# Substitutions in a minibinder against a fungal SnoaL-like protein

The target is a SnoaL-like domain-containing protein from *Lasiodiplodia theobromae*.

Target sequence: MLILSSTILYALTSFLPLTAGIATPELAETPTSKYNLNSHCPPRTATIEEQRAAFANFTNLIYTPGGNVTEAYLTYVAEDYIQHNPNTLSGRQNSIDAVQAVIDAGATFEVINTAFEDDWGYAFLRVNFAGAAQPTAVVDILRMNGSCIVEHWDVMQERPANATNPIAM

Starting binder sequence: DKDDPNKIKKFHVKIWVFYKDLNSDDNKAKSKVINFYVNATDSDLEKIIQKKLEKLKKKFEGKYEIVLVFVFVTQLID

Predicted structure:
């Protein structure tokens, strides 16, 4: 039996994200300003080497166990972040919520390779969803405007259980 | 056979659902997976998946907040 695999990601009607963006007045104990002290956004002029460092730092915070997802996005990503993943709406908070949910549910990441060129960063990884018998290959694609990550795409494919190639994905 | 829009094909569908319990103090998301096989045209497959997702959304209403859903489709050739 020959098994052909194709992965189709469907865009769902948006579930109302937790975007209660009601700004509250600053209070004393854990002030919101702490999250924004070293923000790379809104965009400022940056060299390619500064961009490569920002991309590396962002991906390390997201893909390393124990990394702080909220800190990563608040530091490196634009508030009006443009999202092309069919299951996540645009806006930085929507991406924080989505990534945090995947991590909270027990997913782990194995970074295979990264590259950065001409304002575009690429992270090729395997995601191991909790309880899955097979990994999912993912390429995260990020566009920077100067210092700031402003736009995201991804592609995903789950490894077929009956893959002919023993080193598939 | 490959581009016939009316051809019945065999599919395996896996739906990953990430959700939070609306009545829990734990703010951590959980996951659920739904697996099924279906024989369908491409167009009917899309409708079947959409119907399953609507049913899930209705079942979760008032209990859980769905944060993210992934749908993986594999065509099987016998």
């Amino acid at each position: 039996m020959l098994i052909l695999s194709s992965t189709i990601l469907y865009a769902l009607t948006s579930f109302l994200p937790l975007t209660a963006g009601i700004a509250t007045p600053e209070l004393a104990e854990t002030p919101t300003s702490k999250y924004n002290l070293n923000s790379h956004c809104p965009p400022r002029t940056a060299t390619i080497e500064e961009q490569r460092a920002a991309f590396a730092n962002f991906t390390n915070l997201i893909y390393t166990p124990g990394g702080n997802v909220t800190e990563a996005y608040l530091t490196y990503v634009a508030e009006d972040y443009i999202q092309h993943n069919p299951n996540t709406l645009s806006g930085r908070q929507n991406s924080i919520d989505a990534v945090q949910a995947v991590i909270d549910a027990g997913a782990t990441f194995e970074v295979i390779n990264t590259a950065f060129e001409d304002d575009w960063g690429y992270a090729f990884l395997r995601v191991n969803f909790a309880g899955a018998a097979q990994p999912t290959a993912v390429v995260d694609i990020l566009r920077m405007n100067g210092s700031c990550i402003v736009e995201h795409w991804d592609v995903m494919q789950e490894r077929p259980a009956n893959a002919t190639n023993p080193i598939a994905m | 056979d490959k581009d016939d829009p009316n051809k019945i094909k065999k599919f395996h569908v896996k739906i990953w659902v990430f959700y939070k319990d609306l009545n829990s103090d734990d703010n951590k998301a959980k996951s659920k997976v739904i697996n099924f096989y279906v024989n369908a045209t491409d167009s009917d497959l899309e409708k079947i998946i959409q119907k399953k997702l609507e049913k899930l959304k209705k079942k979760f209403e008032g209990k859980y907040e769905i944060v993210l859903v992934f749908v993986f489709v594999t065509q099987l050739i016998d």

All structures and effects described here are computed predictions, and none has been checked by experiment.

## Trial 1: E65D

E65D, in the binder's third strand, is predicted to bind worse than the starting design. E65 has no persistent contact with the target, and with the shorter aspartate the complex cannot be modelled with confidence. The contacts do not explain the loss. The starting design remains the incumbent, the best design so far.

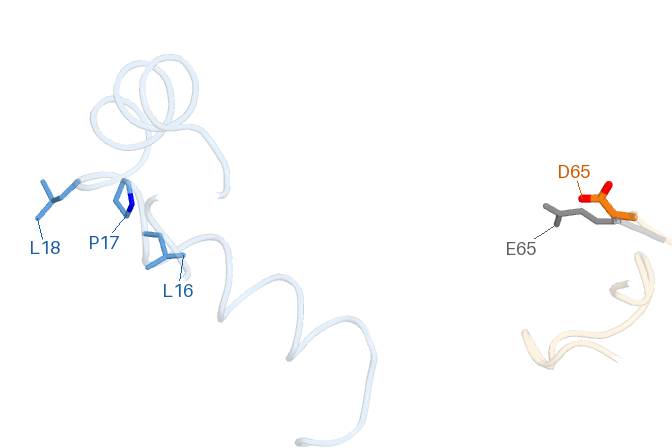
E65D near target L16, P17 and L18, with the old side chain in gray, the new one in orange and target residues in blue. Throughout, dashed lines are the polar contacts of just the one model drawn; the text goes by what most predictions agree on, which may be fewer bonds.

## Trial 2: W16Y

With W16Y in the first strand, computed binding goes up. The tryptophan rests against F129 and A132 in a target loop. Tyrosine keeps these contacts and adds a hydrogen bond to target E158. The likely advantage is that one side chain now serves both a nonpolar patch, with its ring, and a neighboring carboxylate, with its hydroxyl. This design becomes the incumbent.

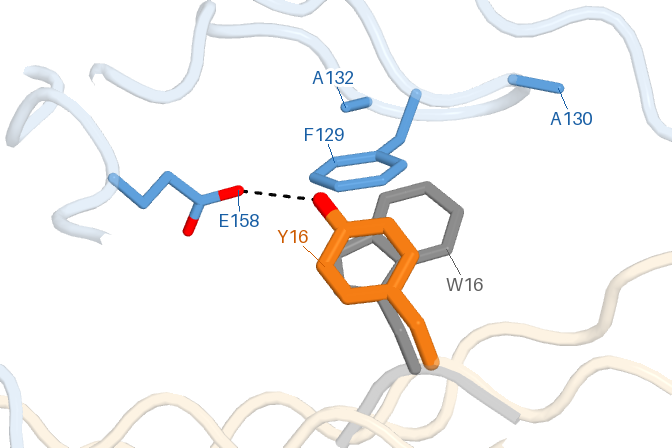
W16Y with target F129, A130, A132 and E158.

## Trial 3: V38A

V38A, in the second strand, leaves computed binding about the same. Neither valine nor alanine makes steady contact with the target, which may be why the smaller side chain is tolerated. Elsewhere, binder V67 loses touch with target D97 at no evident cost. The incumbent keeps V38.

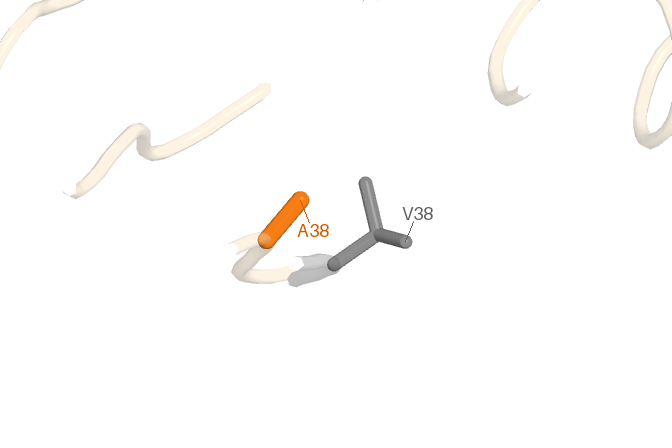
V38A, with no target residue close enough to be drawn.

## Trial 4: F72L

Computed binding goes down with F72L, in the third strand. In the incumbent, the phenylalanine lies against target T7, T136 and E158, linking the target's N-terminal segment with its strands. The leucine variant yields no reliable binding arrangement, so its contacts cannot be compared. Leucine is also hydrophobic, but it may lack the reach and flat face needed to span these residues. F72 stays.

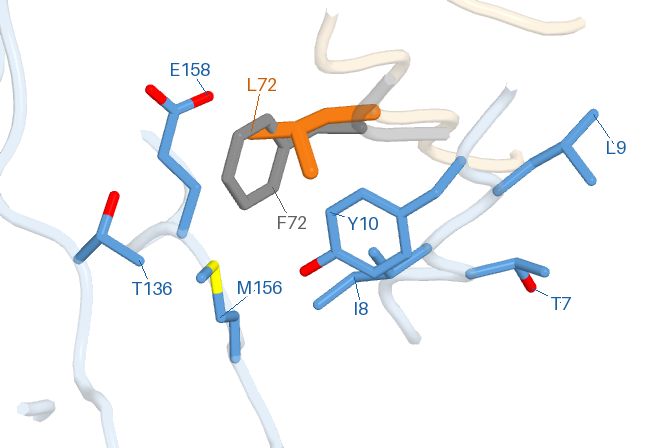
F72L among target residues including T7, T136, M156 and E158.

## Trial 5: S31L

The design carrying S31L, in the second strand, is predicted to bind better. Serine only grazes target A105 and A130, and leucine extends this light contact to F129. Binder Y16 also settles against target E158, while binder F18 loses target A101 and binder V67 loses both D97 and A101.

A larger nonpolar side chain plausibly suits this patch of alanines and phenylalanine better than a hydroxyl does, although the direct contact is faint and the changes nearby may contribute. L31 joins Y16 in the incumbent.

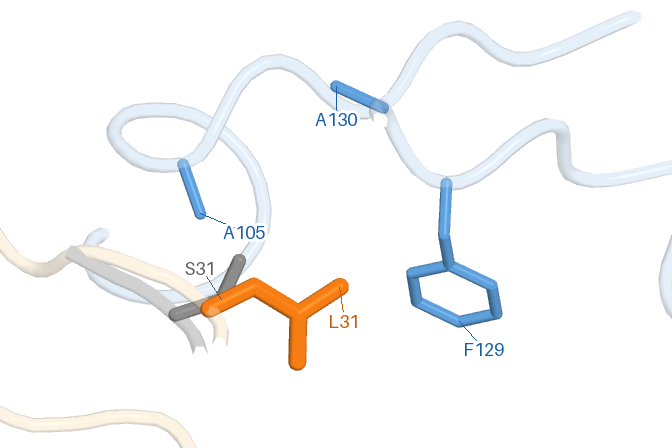
S31L beside target A105, F129 and A130.

## Trial 6: V33I

V33I, further along the second strand, makes computed binding go up. Valine has no lasting target contact, whereas isoleucine reaches target A132, which binder Y16 also touches. Isoleucine retains the β-branched shape that suits a strand, and its extra carbon seems to close a small gap to the target loop. The substitution is carried forward.

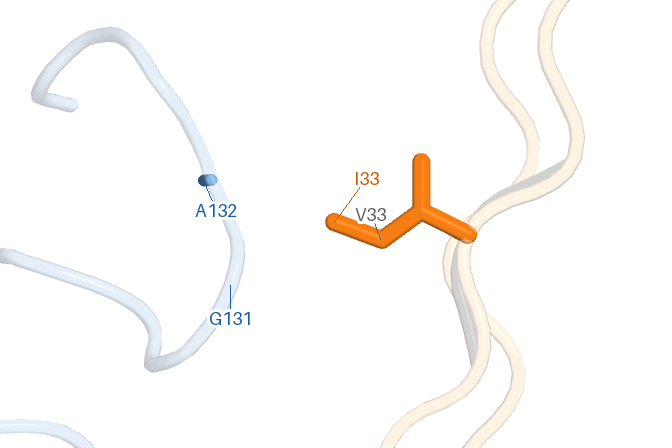
V33I near target G131 and A132, with the old binder laid onto the new pose.

## Trial 7: F70E

F70E, in the third strand, is predicted to bind worse. The phenylalanine sits among target N87, V102, F129 and M156, a largely hydrophobic group. Glutamate forms a hydrogen bond with N87 and still touches M156, but gives up V102 and F129. The binder shifts, bringing its F18 and V67 back against target A101.

The hydrogen bond probably cannot repay both the lost ring contacts and the cost of drawing a charge out of water into nonpolar surroundings. The incumbent is unchanged.

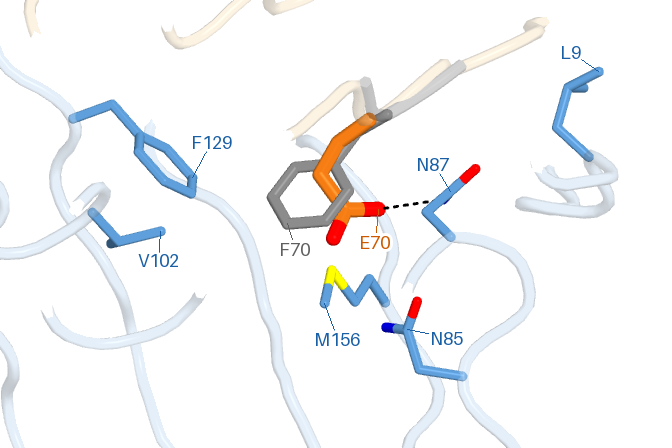
F70E among target residues including N87, V102, F129 and M156.

## Trial 8: A29V

For A29V, in the loop before the second strand, computed binding goes down. Alanine fits against A101 on a target helix, while valine meets D104 and A105, a turn further along. The binder moves, and its F18, K28 and L68 lose contact with target V102, D104 and N87, respectively. This suggests that the branched side chain is too bulky for such a close approach to the helix. A29 is retained.

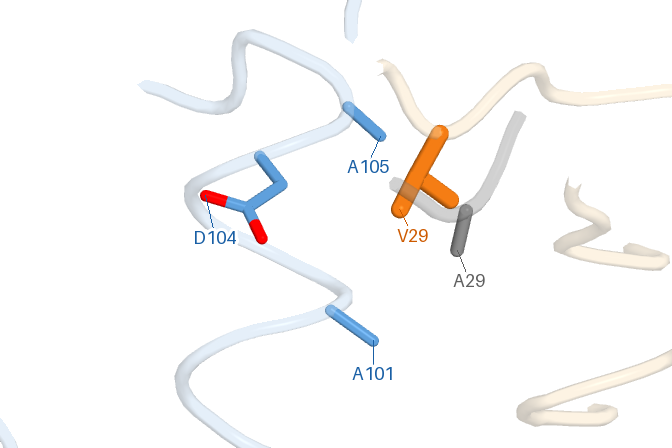
A29V next to target A101, D104 and A105.

## Trial 9: Y16F

Y16F removes the hydroxyl from the first-strand tyrosine, and the variant is predicted to bind worse. Phenylalanine still covers target F129 and A132, but neither touches E158 nor forms a hydrogen bond with it. Added contacts from binder F18, L53 and F72 to target A101, L12 and T7, respectively, do not compensate.

Tryptophan, tyrosine and phenylalanine all reach the nonpolar patch, yet only tyrosine bonds to E158. That points to the hydroxyl as the source of its advantage, and Y16 stays.

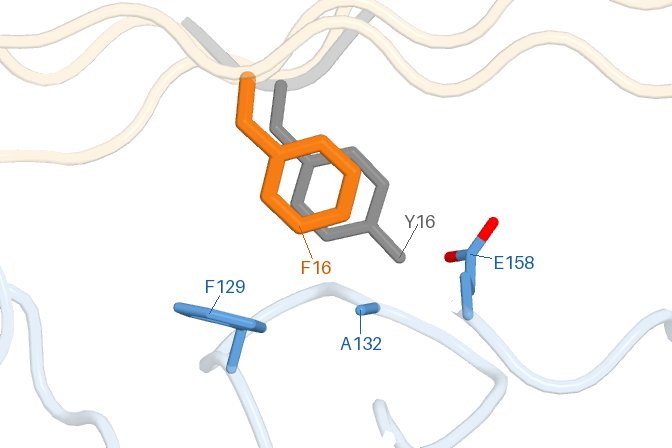
Y16F with target F129, A132 and E158.

## Trial 10: L68R

With L68R, in the third strand, computed binding goes down sharply. Leucine nestles against target N87 and A98. Arginine touches A98 and V102 and forms a hydrogen bond to the backbone of A98, but N87 is lost and the binder sits differently on the target. A long, charged side chain is probably hard to accommodate where a compact nonpolar one fits against the helix. As at position 70, a new hydrogen bond does not rescue the variant, and the incumbent stands.

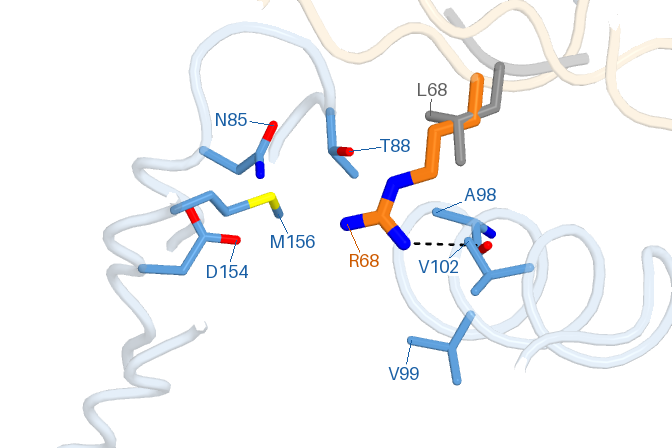
L68R among target residues including T88, A98, V102 and M156.

## Trial 11: K28R

K28R, in the loop beside A29, is predicted to bind about as well as the incumbent. Lysine and arginine both lie against target D104. Each offers a long, positively charged side chain next to an acidic residue, which may explain why they are interchangeable here. K28 is kept.

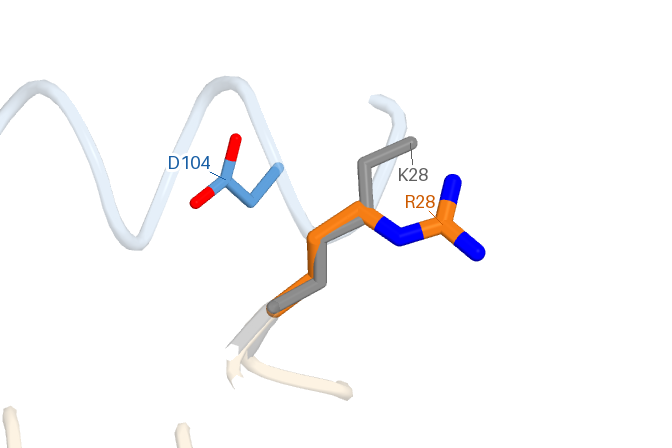
K28R beside target D104.

## Trial 12: V69L

Computed binding holds roughly steady with V69L, in the third strand. Valine brushes target N87, and leucine adds an equally faint contact with target L12. Binder F18 and V67 regain target A101, while binder F70 loses V102. These changes may offset each other, and position 69 appears more peripheral than its two neighbors. The substitution is not adopted.

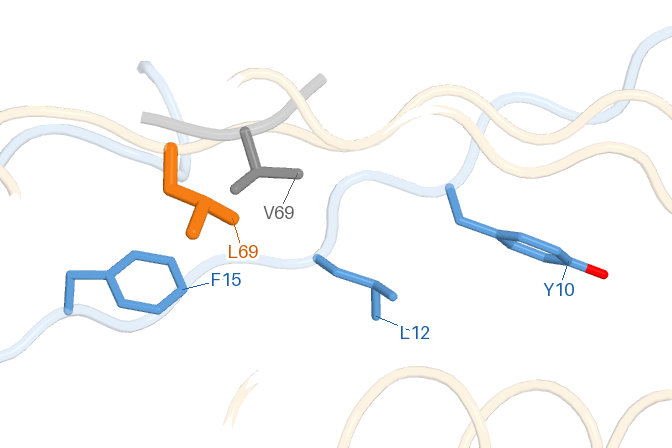
V69L near target Y10, L12 and F15.

## Trial 13: Q50D

Q50D, in the binder's helix, brings no clear change in computed binding. Glutamine has no regular partner on the target, and aspartate only skims target Y10. Binder F72 also picks up target T7. The new charge is presumably tolerated because it stays at the edge of the interface, within reach of water. The incumbent keeps Q50.

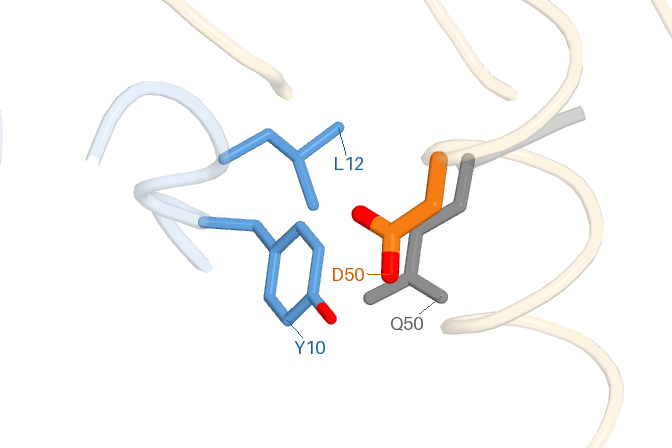
Q50D near target Y10 and L12.

## Trial 14: F70Y

The F70Y variant, altered in the third strand, is predicted to bind much like the incumbent. Tyrosine preserves the contacts with target N87, V102, F129 and M156, and binder I66 gains one with target L16. Unlike the hydroxyl at binder position 16, this one forms no hydrogen bond with the target. Taken with F70E, the result suggests that the aromatic ring is what matters here. F70 remains.

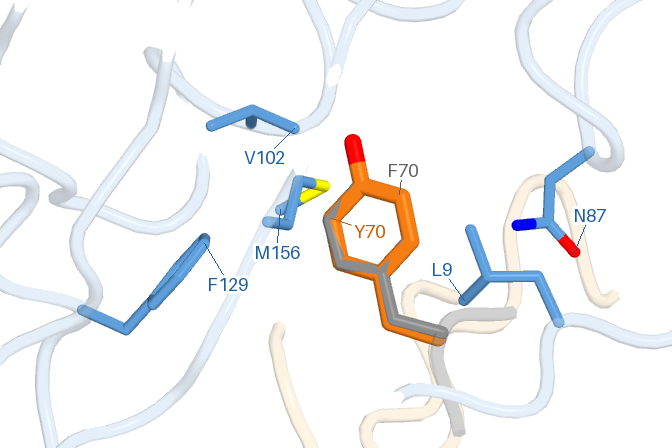
F70Y among target L9, N87, V102, F129 and M156.

## Trial 15: K57R

After K57R, in the helix, computed binding is essentially unchanged. Neither side chain engages the target consistently, and the positive charge is conserved. The binder does shift, with its F18 and V67 meeting target A101, but these contacts have now appeared in several variants without a net gain. The incumbent carries on with K57.

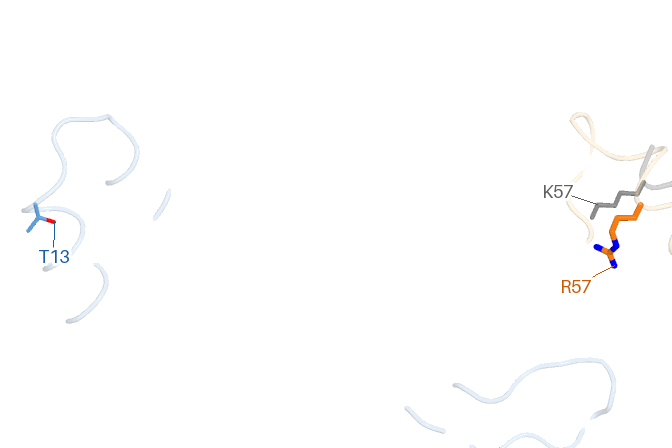
K57R near target T13.

## Trial 16: K14S

Computed binding goes up with K14S, in the first strand. Lysine lies along target E158 and forms a salt bridge with it, and serine replaces this with a hydrogen bond to the same residue. The contacts alone do not show why the exchange helps. An exposed salt bridge often contributes little, because water competes for both charges and the flexible lysine must be held still, so a short hydroxyl donor may be the cheaper partner. This design becomes the incumbent.

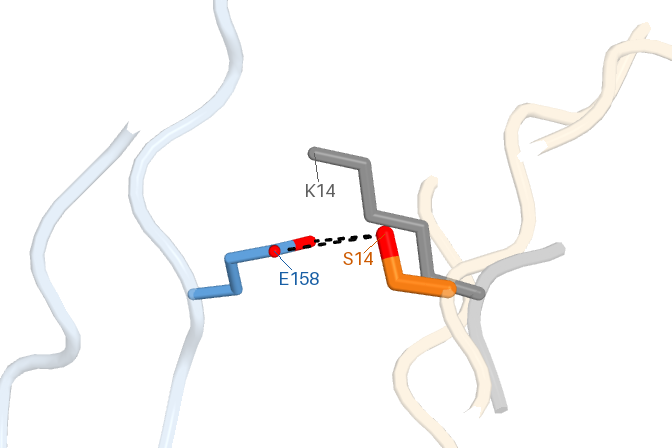
K14S beside target E158.

## The final design

The best design carries K14S, W16Y, S31L and V33I. It is predicted to bind far better than the starting design, and its interface is modelled with confidence.

Final binder sequence: DKDDPNKIKKFHVSIYVFYKDLNSDDNKAKLKIINFYVNATDSDLEKIIQKKLEKLKKKFEGKYEIVLVFVFVTQLID

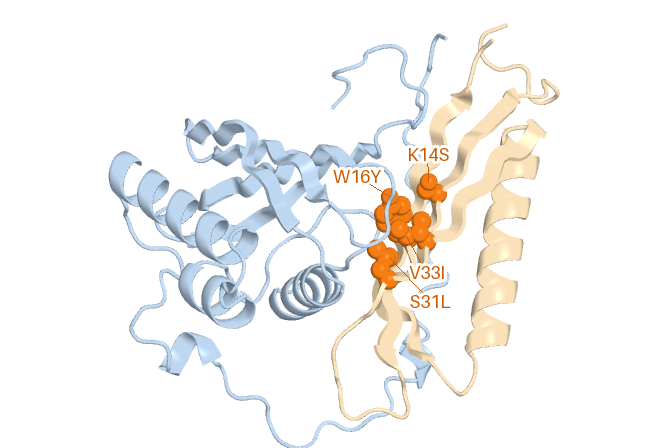
The whole final complex, with the target in pale blue, the binder in pale orange and side chains that differ from the start as orange spheres.

## What this target wants from a binder

The predictions favor a hydrophobic strand face with well-placed hydroxyls at its edge. On the binder's third strand, they favor leucine at 68 against target N87 and A98, and phenylalanine or tyrosine at 70 against N87, V102, F129 and M156. At 72, phenylalanine is preferred to leucine, and in the final model it meets target T136, M156, Q157 and E158.

On the first strand, serine at 14 and tyrosine at 16 both donate hydrogen bonds to target E158, with the tyrosine ring also covering F129 and A132. On the second, leucine at 31 and isoleucine at 33 extend the nonpolar contact with target F129 and A132, respectively. Beside the target helix, the models favor a small alanine at 29 and accept lysine or arginine at 28.

Binder F18 touches target V102, A105 and F129, while binder I49 and V73 meet target Y10, T74 meets P160 and I77 meets L4. None of these is varied, so their preferences remain open. The substitutions tried at 38, 50, 57 and 69 make little predicted difference.

The predictions argue against charged side chains at 68 and 70, even ones that gain a hydrogen bond, and against added bulk at 29 or loss of the hydroxyl at 16. They also disfavor aspartate at 65, a reminder that a position with no steady target contact is not always free to change.